Substitutions in a minibinder against a pyruvate/ketoisovalerate oxidoreductase domain

The target was a bacterial pyruvate/ketoisovalerate oxidoreductase catalytic domain-containing protein.

Target sequence: MGRNEIRIAGAGGQGVVTAGRILAEAAILSGSHATHSQVYGPQSRGGASRSDIVIATEPIAFPLADNIDLLFVLSSDAFAKYEPELGPNGALIVDTRCAPESLNGDTPQYAVVDTARAVSGGQLVTGVVALGVLQAHTQCVDAEALRQAVAARVPAQHTKMNLEALDAGMGLVGGESS

Starting binder sequence: MDKEAKKEFEEMIKNIPKLQKEFKGELILIIQFYRNKKTGKVEPLKAAIYPEENTDKILESIEAV

In silico complex, binder last:
């Protein structure tokens, strides 16, 4: 009943695994229950990486995501792999660089990759920019809890750039047309 | 997670390459978290490894509490 299953998927090097862990930790700091899962493949194809995050108001009996409520896609390979798995009730958010022309015009798109390139940190902070978008779009965790989780997880010499990336991601979210 | 559970978790992670050879296909590592009330920090509570193709079968698991 108060359960939300989130998948963040992208390319290797976009910080998708770290982003998923940060989100789960932010959910705990917000007073929720949370799990994080990641996938190890037989051989990295250099293609898709994924994090699944389950956030719930009640203790989690089944810890794996099996009916994704929200898919956030950061690369074309991740779109191709995971968009077909999204059920009819699942919501989709896409980075502008990987949105195909056939994409439903009501699907939210955000310039996550371009924003990460524009702030210090570059590709290394892409996942954190995505977390900023996710928080502002869904409010699935408290914004302050998310800041605390970012600061706790990233190396101290990178805290400032990651918090700037988080704020930049939050700033991408405006009025919703969906 | 106490000292013994931390060691078990680290050993579980080190064992993933061997599991990948035995169980062709993808593996899922899942971690459930909690907030340690004594330290205020978010820590792993439980962890498990499943084959992606059959999540009814746990390959390895640990629990801190």
């Amino acid at each position: 009943m108060g359960r939300n299953e989130i998948r963040i998927a992208g390319a290797g090097g976009q910080g998708v695994v770290t982003a998923g862990r940060i989100l789960a930790e932010a959910a705990i700091l917000s007073g929720s229950h949370a799990t994080h899962s990641q996938v190890y493949g037989p051989q990295s194809r250099g293609g898709a990486s994924r994090s699944d995050i389950v956030i719930a108001t009640e203790p989690i009996a089944f810890p794996l995501a099996d009916n994704i409520d929200l898919l956030f896609v950061l690369s074309s390979d991740a779109f191709a792999k995971y968009e077909p798995e999204l059920g009819p009730n699942g919501a989709l958010i896409v980075d502008t660089r990987c949105a195909p022309e056939s994409l439903n015009g009501d699907t939210p798109q955000y310039a996550v990759v371009d924003t990460a390139r524009a702030v210090s940190g570059g590709q290394l902070v892409t996942g954190v920019v995505a977390l900023g978008v996710l928080q502002a779009h869904t409010q699935c965790v408290d914004a302050e809890a998310l800041r605390q989780a970012v600061a706790a997880r990233v190396p101290a010499q990178h805290t400032k750039m990651n918090l700037e990336a988080l704020d930049a991601g939050m700033g991408l979210v405006g009025g919703e047309s969906s | 997670m106490d000292k013994e559970a931390k060691k078990e978790f680290e050993e579980m992670i080190k064992n993933i390459p061997k599991l990948q050879k035995e169980f062709k296909g993808e593996l899922i590592l899942i971690i459930q978290f909690y907030r340690n009330k004594k330290t205020g920090k978010v820590e792993p509570l439980k962890a498990a490894i499943y084959p992606e193709e059959n999540t009814d079968k746990i390959l390895e698991s640990i629990e801190a509490v």

All structures here were computed, and every statement about binding rests on those models, with nothing measured.

The first step introduced Glu8Lys and Glu26Ser, and the binder was predicted to bind the target more readily. Binder position 8, in the first helix, made no lasting contact with either side chain. Glu26, in a binder loop, had rested against target Val39 and formed a salt bridge with target Lys81, whereas serine only grazed the target from Val39 to Gln43. A smaller, uncharged residue may have suited this spot, but the contacts did not explain the gain, and neither substitution was tried alone. Both entered the parent sequence.

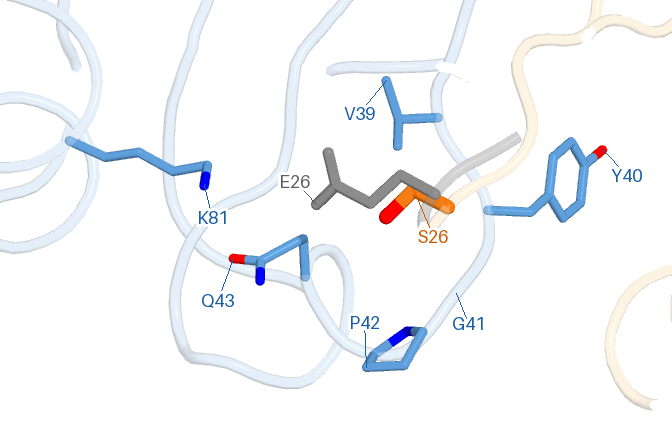
Binder Glu26Ser beside target Val39 to Gln43 and Lys81, with the old side chain in gray, the new one in orange and target residues in blue. Only one of the repeated predictions is pictured each time, with dashes for its possible hydrogen bonds; the description keeps to bonds found in a majority of the models.

The next step combined Gln32Leu and Phe33Val, and the variant's affinity was estimated to be far lower than that of the parent sequence. Both positions lay in the binder's first strand. Gln32 had touched target Thr35, while Phe33 had set its ring against target Arg21, Ala24, Ile28 and His36 and hydrogen-bonded through its backbone to target Ala34. The variant could not be placed reliably on the target, so its contacts were unknown. Valine has much less reach than phenylalanine and plausibly left that patch uncovered, although Leu32 may have contributed. Neither was kept.

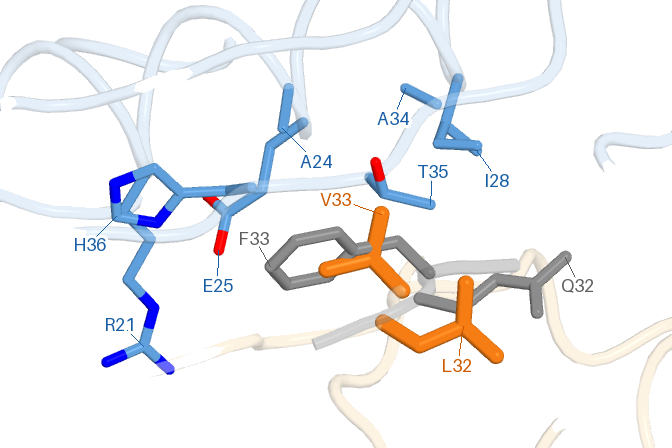
Binder Phe33Val and Gln32Leu with target Arg21, Ala24, Glu25, Ile28 and Ala34 to His36.

For this binder, Val42Phe together with Glu52Met was predicted to hinder binding severely. Val42, in the second strand, had lain against the target's helical residues Glu25, Ile28 and Leu29, and phenylalanine met the same residues. In a binder loop, Glu52 gave up a salt bridge with target Arg50, and methionine leaned on target Val39 instead. The ring may have crowded a site sized for valine, or the change at 52 may have been costly; this step could not separate the two. The parent sequence stayed as it was.

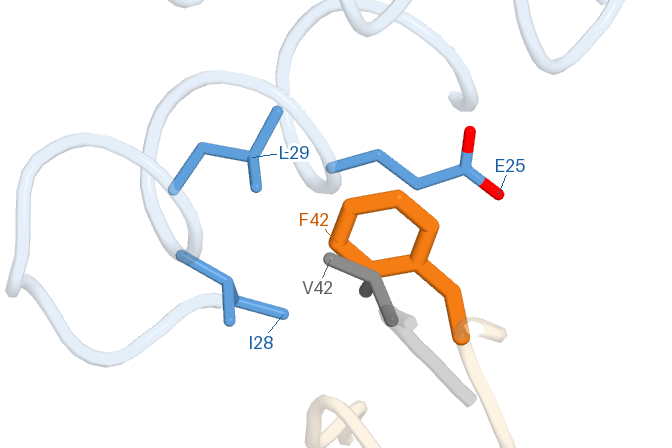
Binder Val42Phe with target Glu25, Ile28 and Leu29.

After Phe33Ser, the modelled affinity was lower. Where the ring had spanned target Arg21, Ala24, Ile28 and His36, serine merely brushed target Ile28 and Ala34. The backbone hydrogen bond to Ala34 no longer appeared, and binder Ile30 lost touch with target Thr35. This suggested that a large nonpolar side chain at 33 both covered the target's helix and steadied the neighboring strand pairing. The loss was smaller than with Gln32Leu and Phe33Val, so removal of the ring was probably not the whole story in that pair. Phe33 was retained.

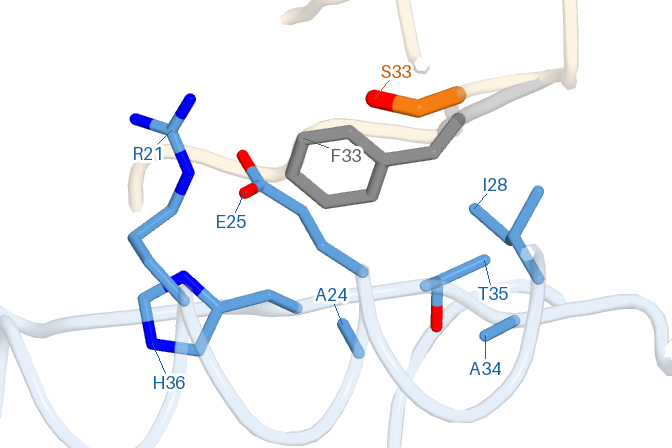
Binder Phe33Ser with target Arg21, Ala24, Glu25, Ile28 and Ala34 to His36.

With Gly25Val and Ile30Tyr, the binder was expected to bind much less readily. Gly25, in a binder loop, had skimmed target Pro42, and valine skimmed target Tyr40 instead. In the first strand, Tyr30 met the same target residues as isoleucine had: Thr35, Ser37, Pro63 and Leu64. Such similar contacts did not account for so large a drop. Tyrosine may have been too bulky between the target's strand and loop, or the binder loop may have needed the backbone freedom of glycine. Both substitutions were discarded.

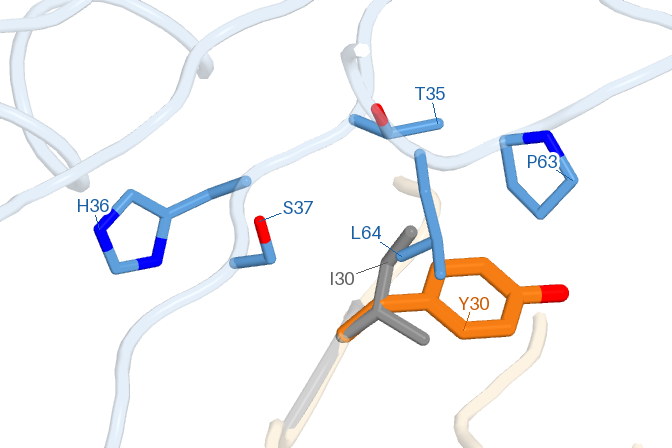
Binder Ile30Tyr with target Thr35 to Ser37, Pro63 and Leu64.

The variant carrying Lys57Leu and Ala64Leu had an estimated affinity higher than that of the parent sequence. Both were loop positions toward the binder's C-terminus, and neither held a persistent contact with the target before or after. The interface therefore offered no explanation. The leucines might have helped the binder's own fold, but that was conjecture, and their separate effects were unknown. Both were carried forward.

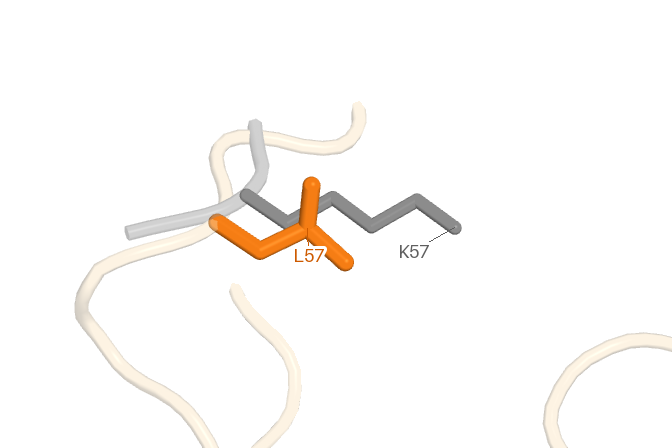
Binder Lys57Leu, with no target residue near enough to be drawn.

Leu29Glu was predicted to hinder binding greatly. Binder Leu29, in the first strand, had shared a backbone hydrogen bond with target Gln38 and laid its side chain against target Gln38 and Tyr40. With glutamate, the model gave no dependable arrangement of the complex. A carboxylate is costly to shield from water and is a poor replacement for leucine beside an aromatic ring, so the likely cause was the loss of a well-fitting nonpolar side chain within the strand pairing. Leucine stayed.

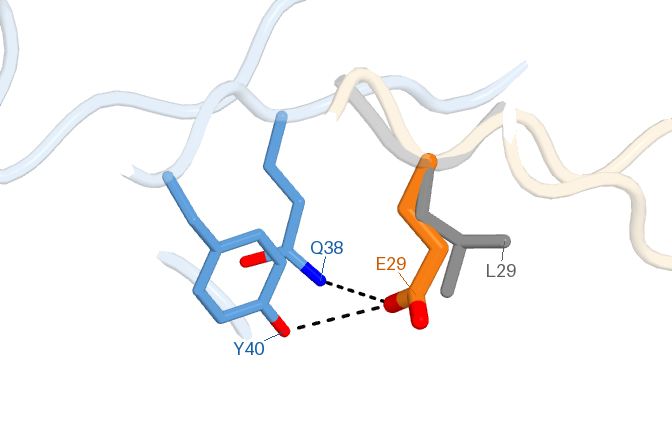
Binder Leu29Glu with target Gln38 and Tyr40.

After Ile16Gln, the computed affinity was lower. Ile16 reached from the binder's first helix to target Tyr40, and glutamine still touched that residue. The difference presumably lay in the quality of the contact, since a branched hydrocarbon makes a better hydrophobic partner for the ring than a flexible side chain ending in an amide. The substitution was not adopted.

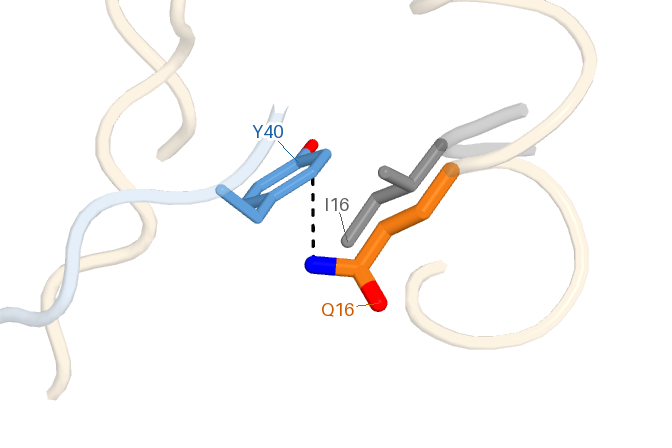
Binder Ile16Gln with target Tyr40.

The following step paired Ile30Phe with Tyr50Lys, and the binder was predicted to bind less readily. Phe30 kept contact with target Ser37, Pro63 and Leu64 but not with Thr35. In the binder's second strand, Lys50 still reached target Leu64, as tyrosine had, while binder Thr55 lost its contact with that leucine. A ring at 30 may have displaced its neighbors, or lysine may have covered this nonpolar spot poorly. Both aromatic residues tried at 30 had now accompanied a predicted loss, though always with a second substitution. Neither change was kept.

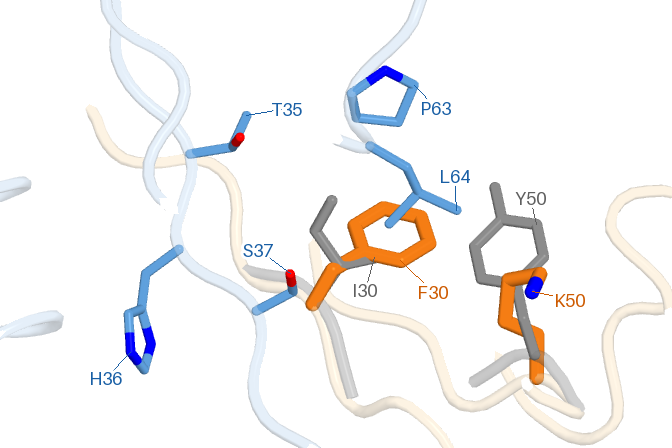
Binder Ile30Phe and Tyr50Lys with target Thr35 to Ser37, Pro63 and Leu64.

The Ile30Val variant's affinity was estimated to exceed that of the parent sequence. Valine, shorter by one carbon, let go of target Thr35 and kept target Ser37, Pro63 and Leu64. Around it, binder Ile28 gained contact with target Leu64 and binder Tyr50 with target Pro63, while the side chain of binder Leu29 came away from target Gln38. The smaller residue apparently let the binder settle closer to the target's loop while preserving the beta-branching that suits a strand. That reading also fitted the results with tyrosine and phenylalanine. Val30 joined the parent sequence.

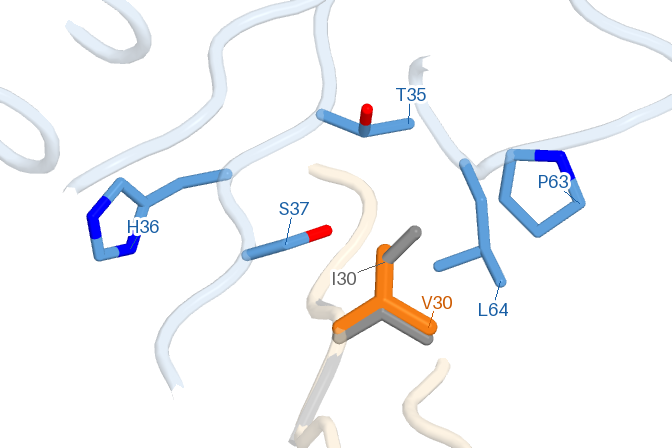
Binder Ile30Val with target Thr35 to Ser37, Pro63 and Leu64.

For this binder, Gln32Glu was neutral in its predicted effect on binding. Glutamate lay against target Thr35 just as glutamine had. The two side chains have nearly the same shape, and the added charge seemed neither to find a partner nor to carry a penalty. The parent sequence kept Gln32.

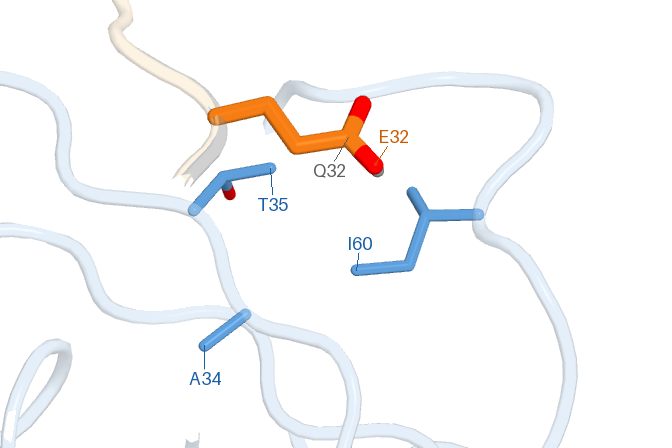
Binder Gln32Glu with target Ala34, Thr35 and Ile60.

After Ile31Val and Tyr34Phe, both in the binder's first strand, the modelled affinity was about the same. Position 31 kept its backbone hydrogen bond with target His36, an interaction that either beta-branched residue could support. Position 34 only grazed target Ile28, with or without its hydroxyl. Neither substitution was carried forward.

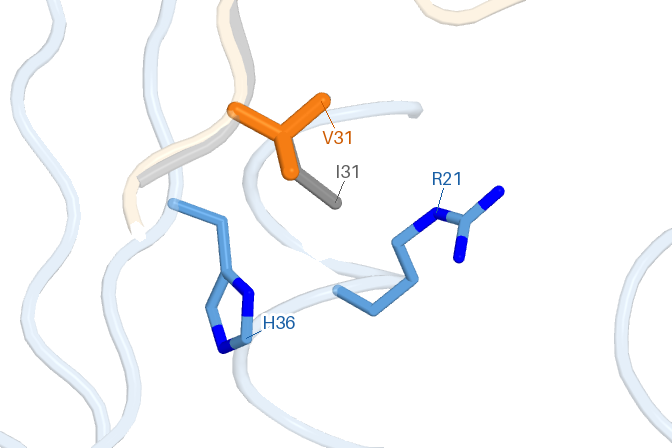
Binder Ile31Val with target Arg21 and His36.

Given Tyr34Phe alone, the binder was expected to bind much as before. The ring again made only a glancing contact with target Ile28, so the hydroxyl appeared to add little. This also made it unlikely that the preceding pair had hidden two opposing effects, and implied that valine was tolerated at 31. Tyr34 remained.

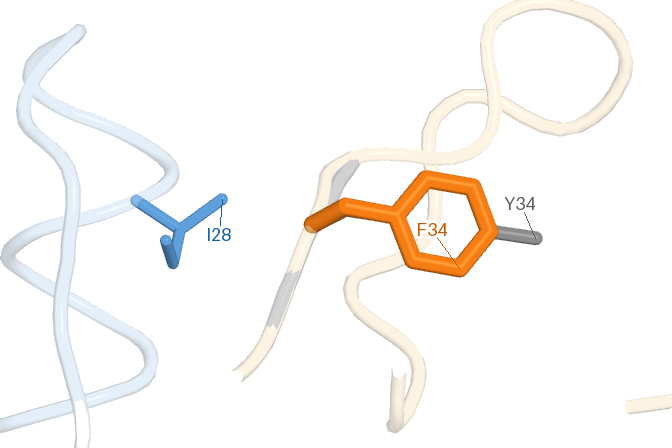
Binder Tyr34Phe with target Ile28.

The estimated affinity of the Leu29Pro variant was lower than that of the parent sequence. In the model, proline retained a backbone hydrogen bond with target Gln38, stayed against target Tyr40 and added side-chain contact with Gln38, while binder Tyr50 picked up target Phe62. The added contacts evidently did not compensate. Proline has no amide hydrogen to donate and fits poorly in a regular strand, which may have strained the pairing, although its nonpolar ring could explain why it fared less badly than glutamate. Leu29 was retained.

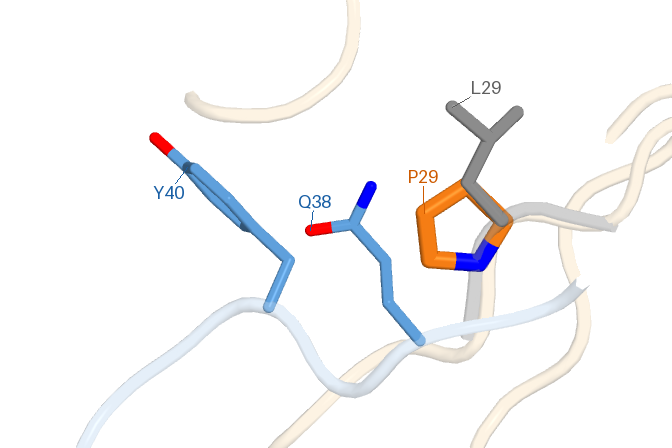
Binder Leu29Pro with target Gln38 and Tyr40.

Gln20Met was predicted neither to help nor to hinder binding appreciably. In the starting design, this residue of the binder's first helix had touched target Tyr40 and hydrogen-bonded to the backbone of target Gly41, but in the parent sequence it only brushed them. Methionine made fuller contact with both, which perhaps buried too little additional surface to matter. It was not adopted.

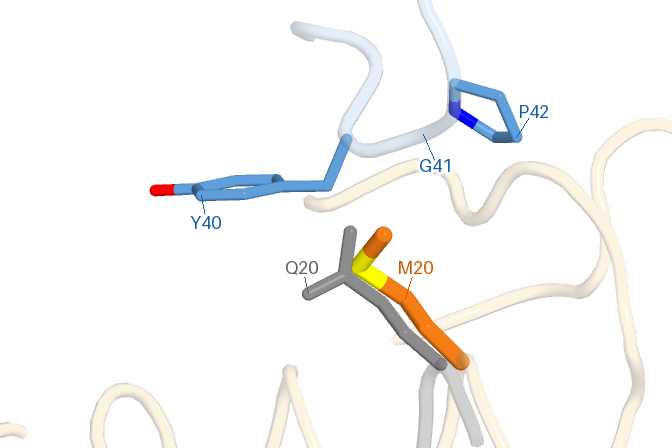
Binder Gln20Met with target Tyr40, Gly41 and Pro42.

After Gln20Met combined with Glu52Thr, the computed affinity was essentially unchanged. Met20 again rested against target Tyr40 and Gly41, while Thr52 lost the salt bridge with target Arg50 and came only lightly against target Val39. Since Met20 alone had been neutral, the salt bridge appeared dispensable. That shifted suspicion for the earlier Val42Phe and Glu52Met loss toward the phenylalanine, without excluding an effect peculiar to methionine at 52. The parent sequence was left unchanged.

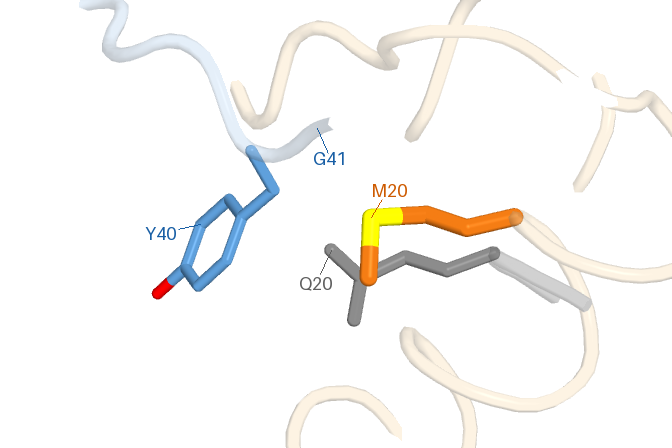
Binder Gln20Met with target Tyr40 and Gly41.

The best design overall carried Glu8Lys, Glu26Ser, Ile30Val, Lys57Leu and Ala64Leu. It was predicted to bind far better than the starting design, and its interface was modelled with confidence.

Final binder sequence: MDKEAKKKFEEMIKNIPKLQKEFKGSLILVIQFYRNKKTGKVEPLKAAIYPEENTDLILESIELV

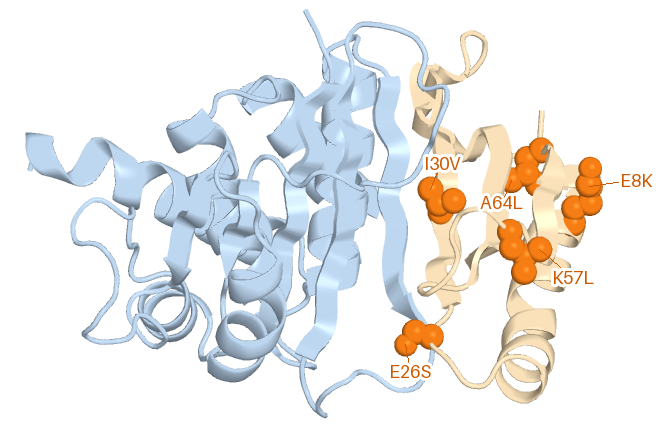
The whole final complex, with the target in pale blue, the binder in pale orange and the side chains that differ from the start as orange spheres.

For this target, the predictions favored a binder strand paired with the target's strand, with backbone hydrogen bonds from binder Leu27, Leu29, Ile31 and Phe33 to target Tyr40, Gln38, His36 and Ala34, respectively. They favored aliphatic side chains at binder 16 and 29 against target Tyr40, and a large aromatic residue at binder 33 over target Arg21, Ala24, Glu25, Ile28 and His36. Binder 30 did best with a small branched residue facing target Ser37, Pro63 and Leu64, with binder Ile28, Tyr50 and Thr55 also gathered around that leucine. Valine at binder 42 covered target Glu25, Ile28 and Leu29.

The predictions disfavored glutamate or proline at binder 29, glutamine at 16 and a small residue at 33. Aromatic residues at 30 or 42, valine at 25, leucine at 32, lysine at 50 and methionine at 52 also accompanied predicted losses, but only in pairs. Binder positions 20, 31, 32 and 34 tolerated modest changes, and the salt bridges to target Lys81 and Arg50 could each be given up. What the models appeared to reward most was an undisturbed strand pairing flanked by nonpolar side chains of the proper size.